# Side-chain requirements of a nanobody against an Arthrobacter acylphosphatase

The site on this acylphosphatase, from an unclassified Arthrobacter, poses a mixed chemical problem. One helix exposes aromatic and sulfur-containing side chains beside charged ones, with loops and a strand nearby. A binder must cover the nonpolar surface while satisfying any polar groups it buries.

Target sequence: MAGHDGSASDSVRLDARVFGVVQGVGFRFWTMGKAEELGLTGEVKNLDDGSVAVVAEGPEPQVRDLLDWLNSGRTPGRVERVDNELSAAEGRFRGFNAR

Starting nanobody: QVQLVESGGGLVQAGDSLRLSCAASGRTFSIISTAWFRQAPGKEREFVAAIFYRGGRTYYADSVRGRFTISKDNAKNTVNLRMNSLKSEDTAIYYCAAYARSPGGTGSSGENNNYWGQGTQVTVSS

The two are predicted to dock like this:
């Protein structure tokens, strides 16, 4: 990917759990679009309790931009809470996919 | 800067097929992905299917998987939804939507990258 020559060793991982009206409303579609725009890898998955799990890896500024976007009110549906944790990237993703 | 227009809706019988088209104009080079959504009366708008332009990956709601196919026609700048084995529960206004990259680089909090068409009605009678 152009523009991410900082390697996985400089990258961070976001693990987010998004609560609200977030399934069936296109939330995964728009999240994948945003992650692709930011050059991030990872995945977005609907969970059985109605929440959505988002894992994103890449440079910290872009990962934090994704987190800000999740809280921004510009997502489809209605995001009520985002629980999240940042850690070192694992480097195991090849793109950004929905599960 | 992106305009979307849906076409191909109509009244059909259960079991029939129908094809919807979403025509894009304006700054179409900026589009990352296009999706179909639908809204039945009294219900929230729901995701149907999406296609990502890079790599051509597709995604489907469980309720339509195996019956609907999304595809892109690059020559016409259209995204099509072929709907087979239609059921009365597929009755809805169908909207196309696009995610487009921000002008001037990576997006930030507060930017609007979403574009919507005006919708086309699909009615499936039993």
């Amino acid at each position: 990917m152009a523009g991410h020559d900082g390697s996985a060793s400089d990258s961070v991982r976001l693990d987010a759990r998004v609560f609200g009206v977030v399934q069936g409303v296109g939330f995964r579609f728009w999240t994948m679009g945003k992650a692709e725009e930011l050059g991030l890898t990872g995945e977005v998955k609907n969970l059985d309790d109605g929440s959505v799990a988002v894992v994103a890896e890449g440079p910290e500024p872009q990962v934090r931009d994704l987190l800000d976007w999740l809280n921004s009110g510009r997502t489809p549906g209605r995001v009520e809470r985002v629980d999240n944790e940042l850690s070192a990237a694992e480097g195991r993703f090849r793109g950004f996919n929905a599960r | 800067q992106v305009q979307l227009v849906e076409s191909g809706g109509g009244l059909v019988q259960a079991g029939d097929s129908l094809r919807l088209s979403c025509a894009a104009s304006g700054r179409t080079f900026s589009i990352i992905s296009t999706a179909w959504f639908r809204q039945a009366p009294g219900k929230e708008r729901e995701f149907v299917a999406a296609i990502f332009y890079r790599g051509g990956r597709t995604y489907y709601a469980d309720s339509v998987r195996g019956r609907f196919t999304i595809s892109k026609d690059n020559a016409k700048n259209t995204v099509n939804l072929r709907m087979n084995s239609l059921k009365s529960e597929d009755t809805a206004i169908y909207y196309c939507a696009a995610y487009a990259r921000s002008p001037g680089g990576t997006g930030s909090s507060g930017e609007n990258n979403n574009y919507w068409g005006q919708g086309t009605q699909v009615t499936v009678s039993s």

All structures and binding outcomes here are computational estimates, and none has been measured. Numbering is sequential along each chain rather than by an antibody scheme. Mutations always refer to the nanobody, and each variant is built on and compared with the best design so far.

## 1. Y59P

Tyr59 in CDR2 rests against target Met32 and Ala98. Upon Y59P, the complex is predicted to form less readily. Proline keeps only the Met32 contact, and nanobody Ser102 loses its hydrogen bonds to target Glu37. Proline's short reach and constrained backbone may both contribute.

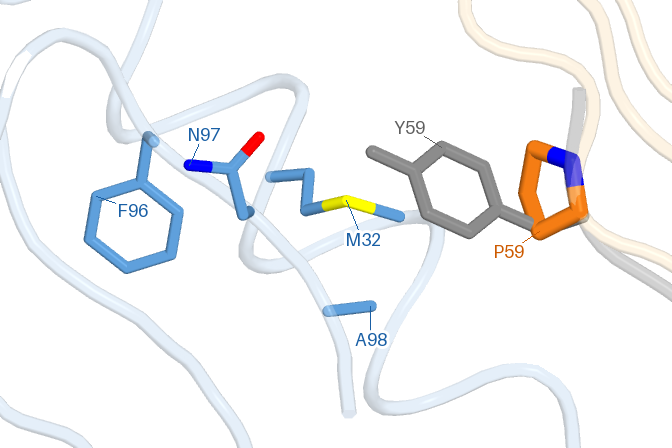
Y59P beside target Met32, Phe96, Asn97 and Ala98, with the old side chain gray, the new one orange and target residues blue. Here and below, any dashes link polar atoms that lie close in one sampled model; some don't hold up in repeat predictions, and the text doesn't count them.

## 2. S33K, S108T and G110S

Ser33 in CDR1 has no steady target contact, while Ser108 and Gly110 in CDR3 graze target Lys34 and Arg74, respectively. Together the mutations are predicted to be strongly unfavorable for binding. No reliable binding geometry emerges, so contacts cannot identify the cause.

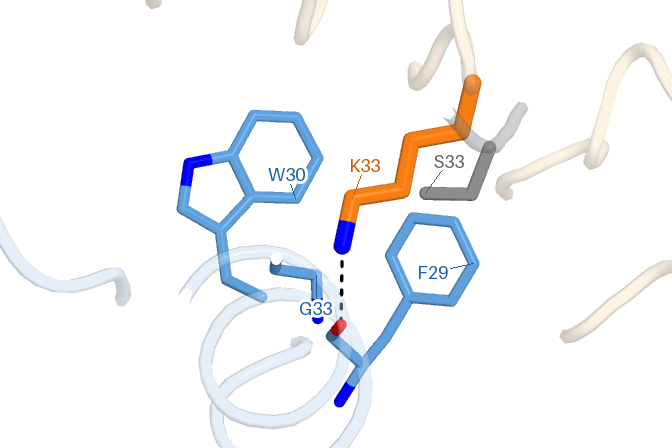
S33K with target Phe29, Trp30 and Gly33.

## 3. A50I and N112W

Ala50 in CDR2 brushes target Phe29, and Asn112 in CDR3 has no lasting contact. A50I with N112W makes the predicted interaction much weaker. Ile50 meets target Phe29 and Trp30, and Trp112 meets target Glu37, but the nanobody shifts, and its Tyr99, Lys-like basic neighbor Arg101 and Ser102 lose contacts with Glu37. The added bulk probably displaces an existing fit.

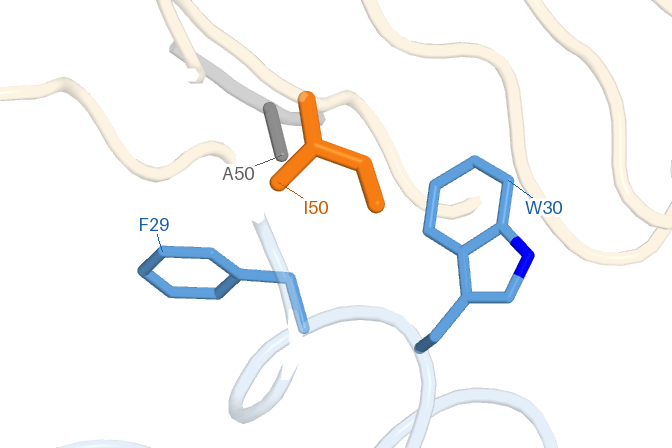
A50I with target Phe29 and Trp30.

## 4. F52A and G110Y

Phe52 in CDR2 lies against target Phe29 and Met32, while Gly110 skims target Arg74. Under F52A and G110Y, the interface is expected to become much weaker. The model finds no convincing placement. Removing the ring from a hydrophobic patch is a plausible cause, though a bulky tyrosine in CDR3 could also interfere.

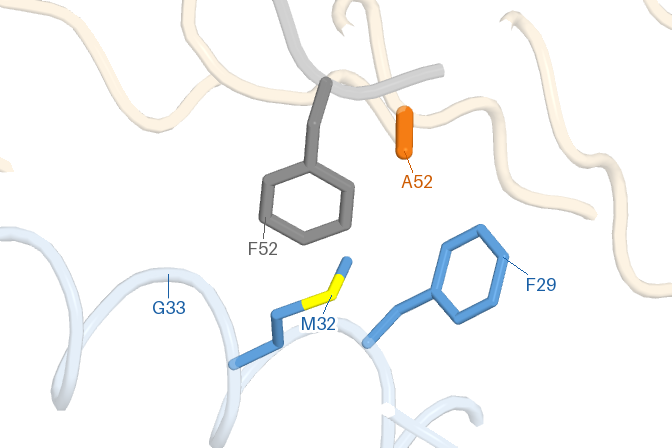
F52A with target Phe29, Met32 and Gly33.

## 5. R54S and Y59M

Arg54 in CDR2 lightly touches target Met1 and Glu36, and Tyr59 contacts target Met32 and Ala98. Upon R54S and Y59M, the complex is predicted to form more readily. Ser54 stays peripheral, while Met59 adds target Arg28 and Phe29 to the tyrosine's partners. A flexible nonpolar chain may follow this surface better than a ring, although neither mutation is tested alone. Both are carried forward.

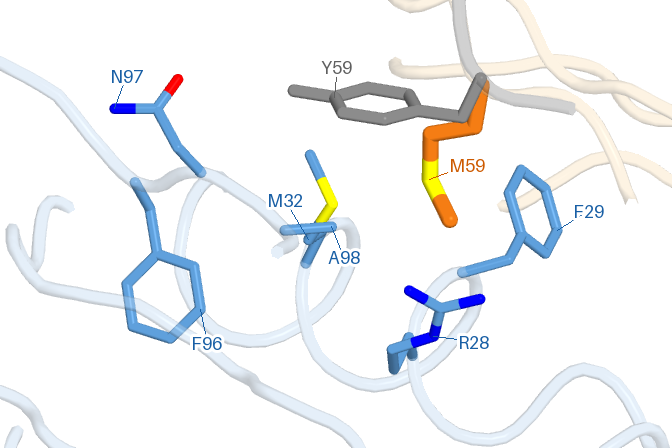
Y59M with target Arg28, Phe29, Met32, Phe96, Asn97 and Ala98.

## 6. I32F, F52G and N114Q

Ile32 in CDR1 leans on target Glu36 and Glu37, Phe52 on target Phe29 and Met32, and Asn114 in CDR3 on target Trp30. This combination is computed to be strongly unfavorable for binding. Gln114 retains Trp30, but positions 32 and 52 disengage, and framework Phe47 loses target Phe29. Reduced coverage of the helix probably explains the decline.

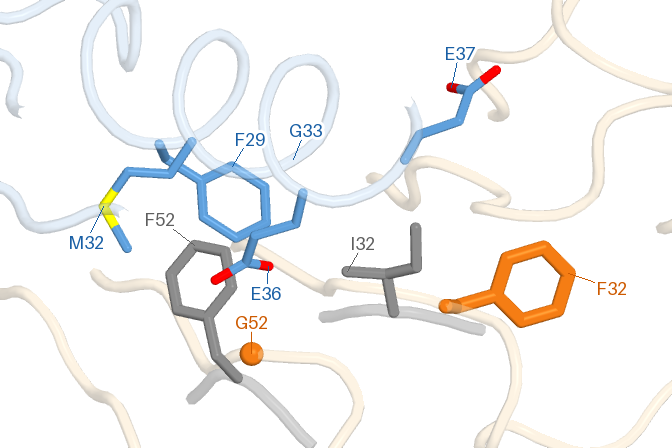
F52G and I32F with target Phe29, Met32, Gly33, Glu36 and Glu37.

## 7. Y99A and S102Y

In CDR3, Tyr99 spans target Trp30, Gly33, Lys34 and Glu37, and both it and Ser102 hydrogen-bond to Glu37. Y99A with S102Y makes the modelled interaction much weaker. Ala99 reaches only Trp30, and Tyr102 touches Glu37 without hydrogen bonding. A new backbone bond from nanobody Ser108 to Lys34 apparently cannot offset the lost packing and carboxylate partners.

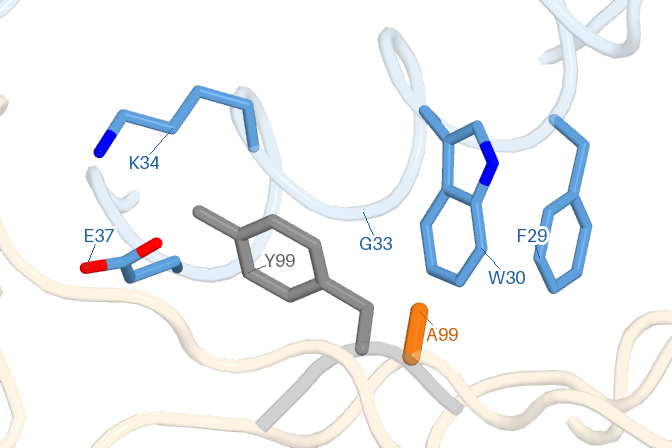
Y99A with target Phe29, Trp30, Gly33, Lys34 and Glu37.

## 8. S33H and S54V

Ser33 now contacts target Phe29, and Ser54 grazes target Glu36. Under S33H and S54V, the predicted interface becomes neither appreciably stronger nor weaker. His33 touches target Phe29 and Trp30, Val54 has no steady partner, and neighboring contacts rearrange. Gains and losses seem to balance, and neither mutation is kept.

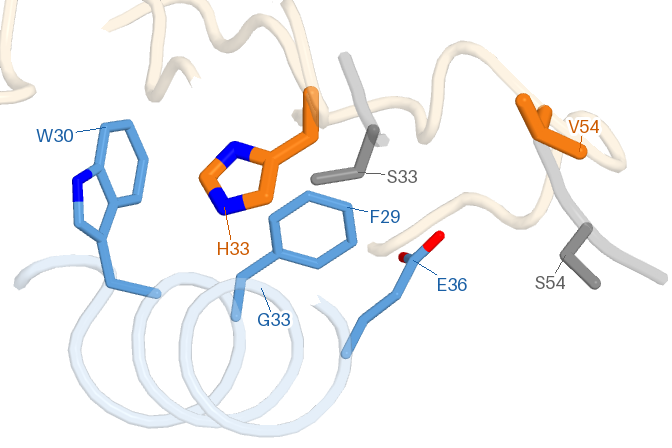
S33H and S54V with target Phe29, Trp30, Gly33 and Glu36.

## 9. G107P

Gly107 in CDR3 makes a backbone hydrogen bond to target Lys34. Upon G107P, the complex is expected to form about as readily. Proline trades that bond for packing against target Glu37 and Leu38, apparently an even exchange. Glycine stays.

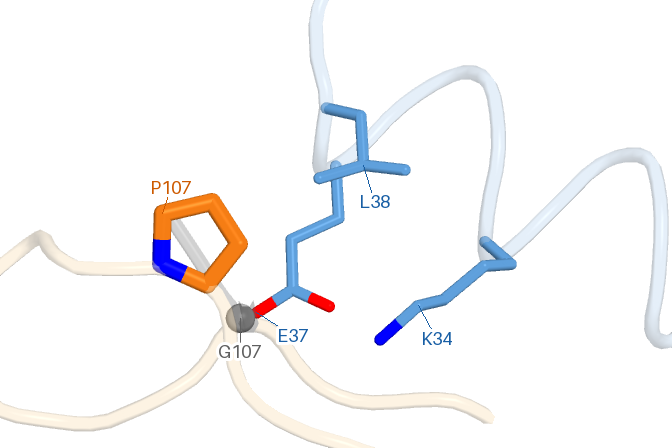
G107P with target Lys34, Glu37 and Leu38.

## 10. F52L, Y99D and G105D

Phe52 covers target Phe29 and Met32, Tyr99 stretches from target Trp30 to Glu37, and Gly105 in CDR3 brushes Glu37. The set is predicted to be strongly unfavorable for binding. The nanobody shifts: Leu52 keeps its partners, Asp99 retains only Trp30, and Asp105 makes no steady contact. Besides the lost tyrosine packing, the new carboxylates may be repelled by Glu37.

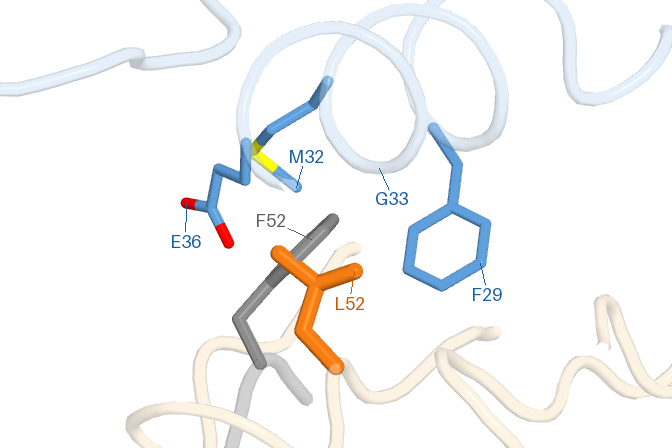
F52L with target Phe29, Met32, Gly33 and Glu36.

## 11. I32H, M59S and G110P

Ile32 contacts target Glu36 and Glu37, Met59 contacts target Arg28, Phe29, Met32 and Ala98, and Gly110 skims target Arg74. These mutations make the computed interaction much weaker. No dependable complex is obtained. Lost nonpolar packing or a stiffened CDR3 could be responsible, but contacts cannot distinguish them.

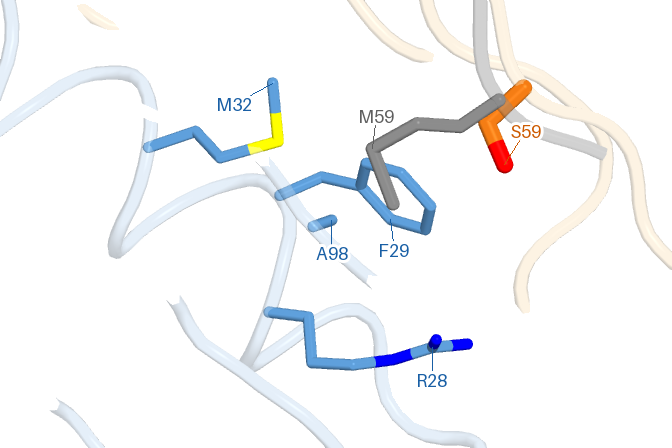
M59S with target Arg28, Phe29, Met32 and Ala98.

## 12. Y99L

Tyr99 lies along target Trp30, Gly33 and Lys34 and hydrogen-bonds to target Glu37. Under Y99L alone, the interface is predicted to become much weaker. Leucine keeps only Trp30 and Gly33, while nanobody Ile32 and Ser102 also lose contacts. Hydrophobicity seems insufficient here without tyrosine's reach and hydroxyl.

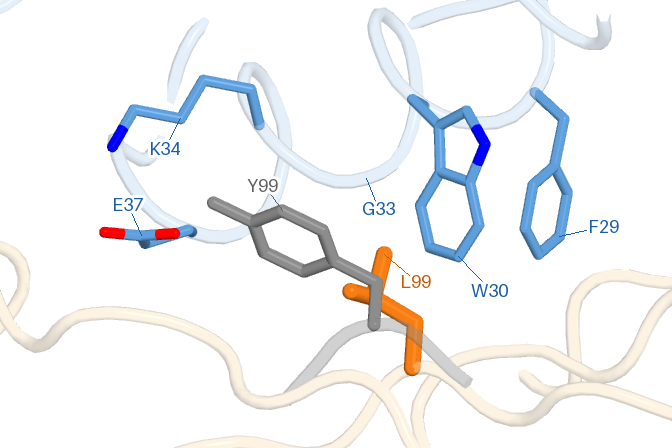
Y99L with target Phe29, Trp30, Gly33, Lys34 and Glu37.

## 13. I32V

Ile32 rests on target Glu36 and Glu37. Upon I32V, the modelled complex forms less readily. Valine, one carbon shorter, touches only Glu36, suggesting that isoleucine's extra length provides useful packing even against acidic residues.

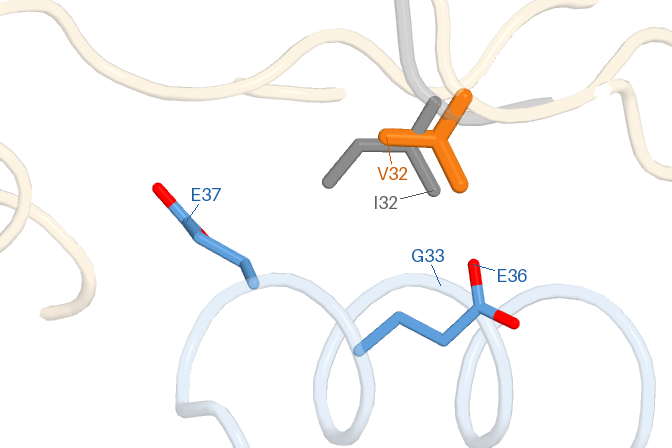
I32V with target Gly33, Glu36 and Glu37.

## 14. S33A

Ser33 sits against target Phe29. S33A is predicted to be favorable for binding. Alanine keeps the same partner, so the contacts do not explain the gain. Removing a hydroxyl beside the aromatic ring may lower the cost of excluding water. Ala33 is carried forward.

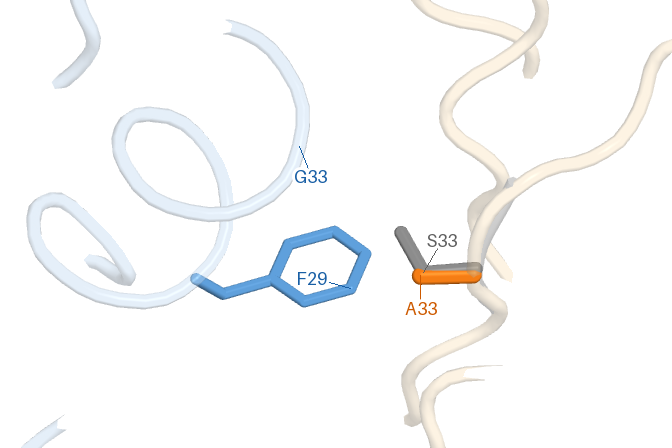
S33A with target Phe29 and Gly33.

## 15. T34S and F52L

Thr34 in CDR1 grazes target Phe29, while Phe52 contacts both Phe29 and target Met32. T34S with F52L makes the predicted interaction much weaker. Ser34 remains marginal, Leu52 keeps only Met32, and nanobody Ser102 loses a hydrogen bond to target Glu37. Leucine may substitute poorly for an aromatic ring, though T34S could contribute.

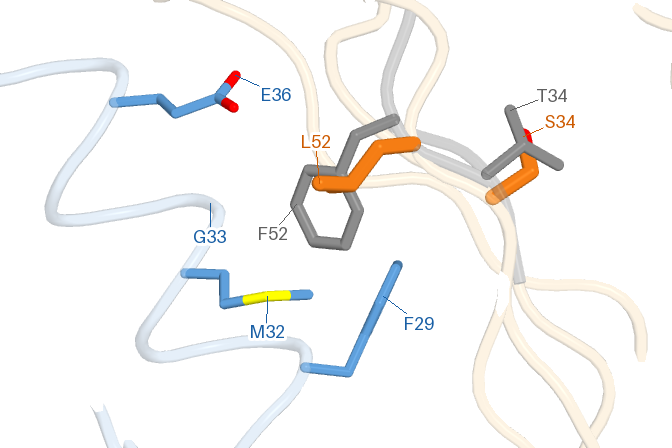
F52L and T34S with target Phe29, Met32, Gly33 and Glu36.

## 16. R57Q, R101K and N114R

Arg57 in CDR2 hydrogen-bonds to target Asn97 and the target Phe96 backbone. In CDR3, Arg101 brushes target Glu37 and Asn114 contacts target Trp30. Under these mutations, the interface is expected to become stronger.

Gln57 bonds to the backbone of target Phe96 and Ala98 and lies against Asn97, plausibly because its amide can both donate and accept hydrogen bonds. Lys101 settles against Glu37, and Arg114 keeps Trp30 while bonding to the target Arg74 backbone. These gains appear to outweigh packing lost by nanobody Ile32 and Met59. Credit cannot be divided, and all three mutations are carried forward.

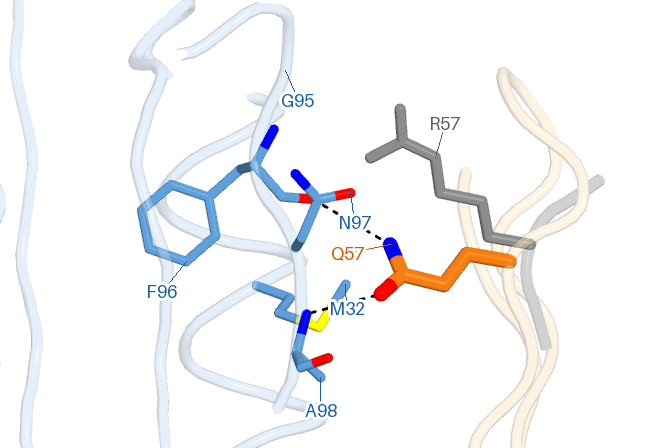
R57Q with target Met32, Gly95, Phe96, Asn97 and Ala98.

## 17. Q57R, M59Y and Y99H

Gln57 bonds to the target strand, Met59 contacts target Arg28, Phe29 and Ala98, and Tyr99 spans target Trp30 to Glu37. Upon Q57R, M59Y and Y99H, the complex is predicted to form far less readily. Arg57 gains a salt bridge to target Glu36 but loses the Ala98 bond. Tyr59 gains target Met32 and Asn97 but gives up Arg28 and Phe29. His99 still bonds to Glu37 without packing against it, and nanobody Ser102 loses a bond there. The new polar contacts apparently fail to compensate.

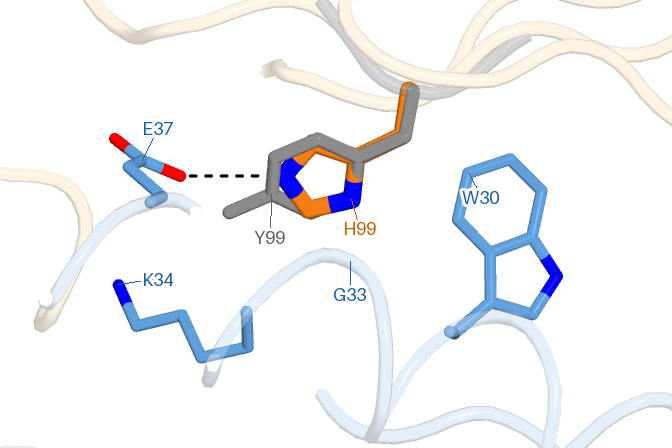
Y99H with target Trp30, Gly33, Lys34 and Glu37.

## The resulting design

The best design overall is variant 16, carrying S33A, R54S, R57Q, Y59M, R101K and N114R. It is predicted to bind far better than the starting nanobody, with a confidently modelled interface.

Final sequence: QVQLVESGGGLVQAGDSLRLSCAASGRTFSIIATAWFRQAPGKEREFVAAIFYSGGQTMYADSVRGRFTISKDNAKNTVNLRMNSLKSEDTAIYYCAAYAKSPGGTGSSGENNRYWGQGTQVTVSS

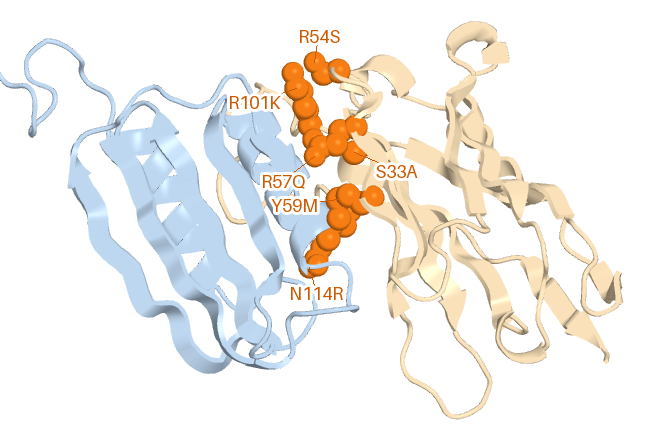
The final complex, with the target pale blue, the nanobody pale orange and side chains that differ from the start as orange spheres.

## What the predictions favor

The predictions favor nonpolar coverage of target Phe29 and Trp30. Nanobody Phe37, Phe47, Phe52 and Met59 surround the former, with alanine preferred over serine at position 33. Phe37, Tyr99, Arg114 and Trp116 cover the latter, although the framework residues are never varied. Position 99 appears to need tyrosine's long ring and hydroxyl, and position 32 prefers isoleucine to valine.

Around this core, the models favor hydrogen-bond donors for target Glu37, including nanobody Tyr99 and Ser102. Gln57, Lys101 and Arg114 are supported as a group, with the glutamine and arginine bonding to target backbone.

The predictions argue against proline at position 59 and leucine at 99. From combined mutations only, they also caution against shrinking Phe52, adding bulk at both 50 and 112, and placing acidic side chains near target Glu37.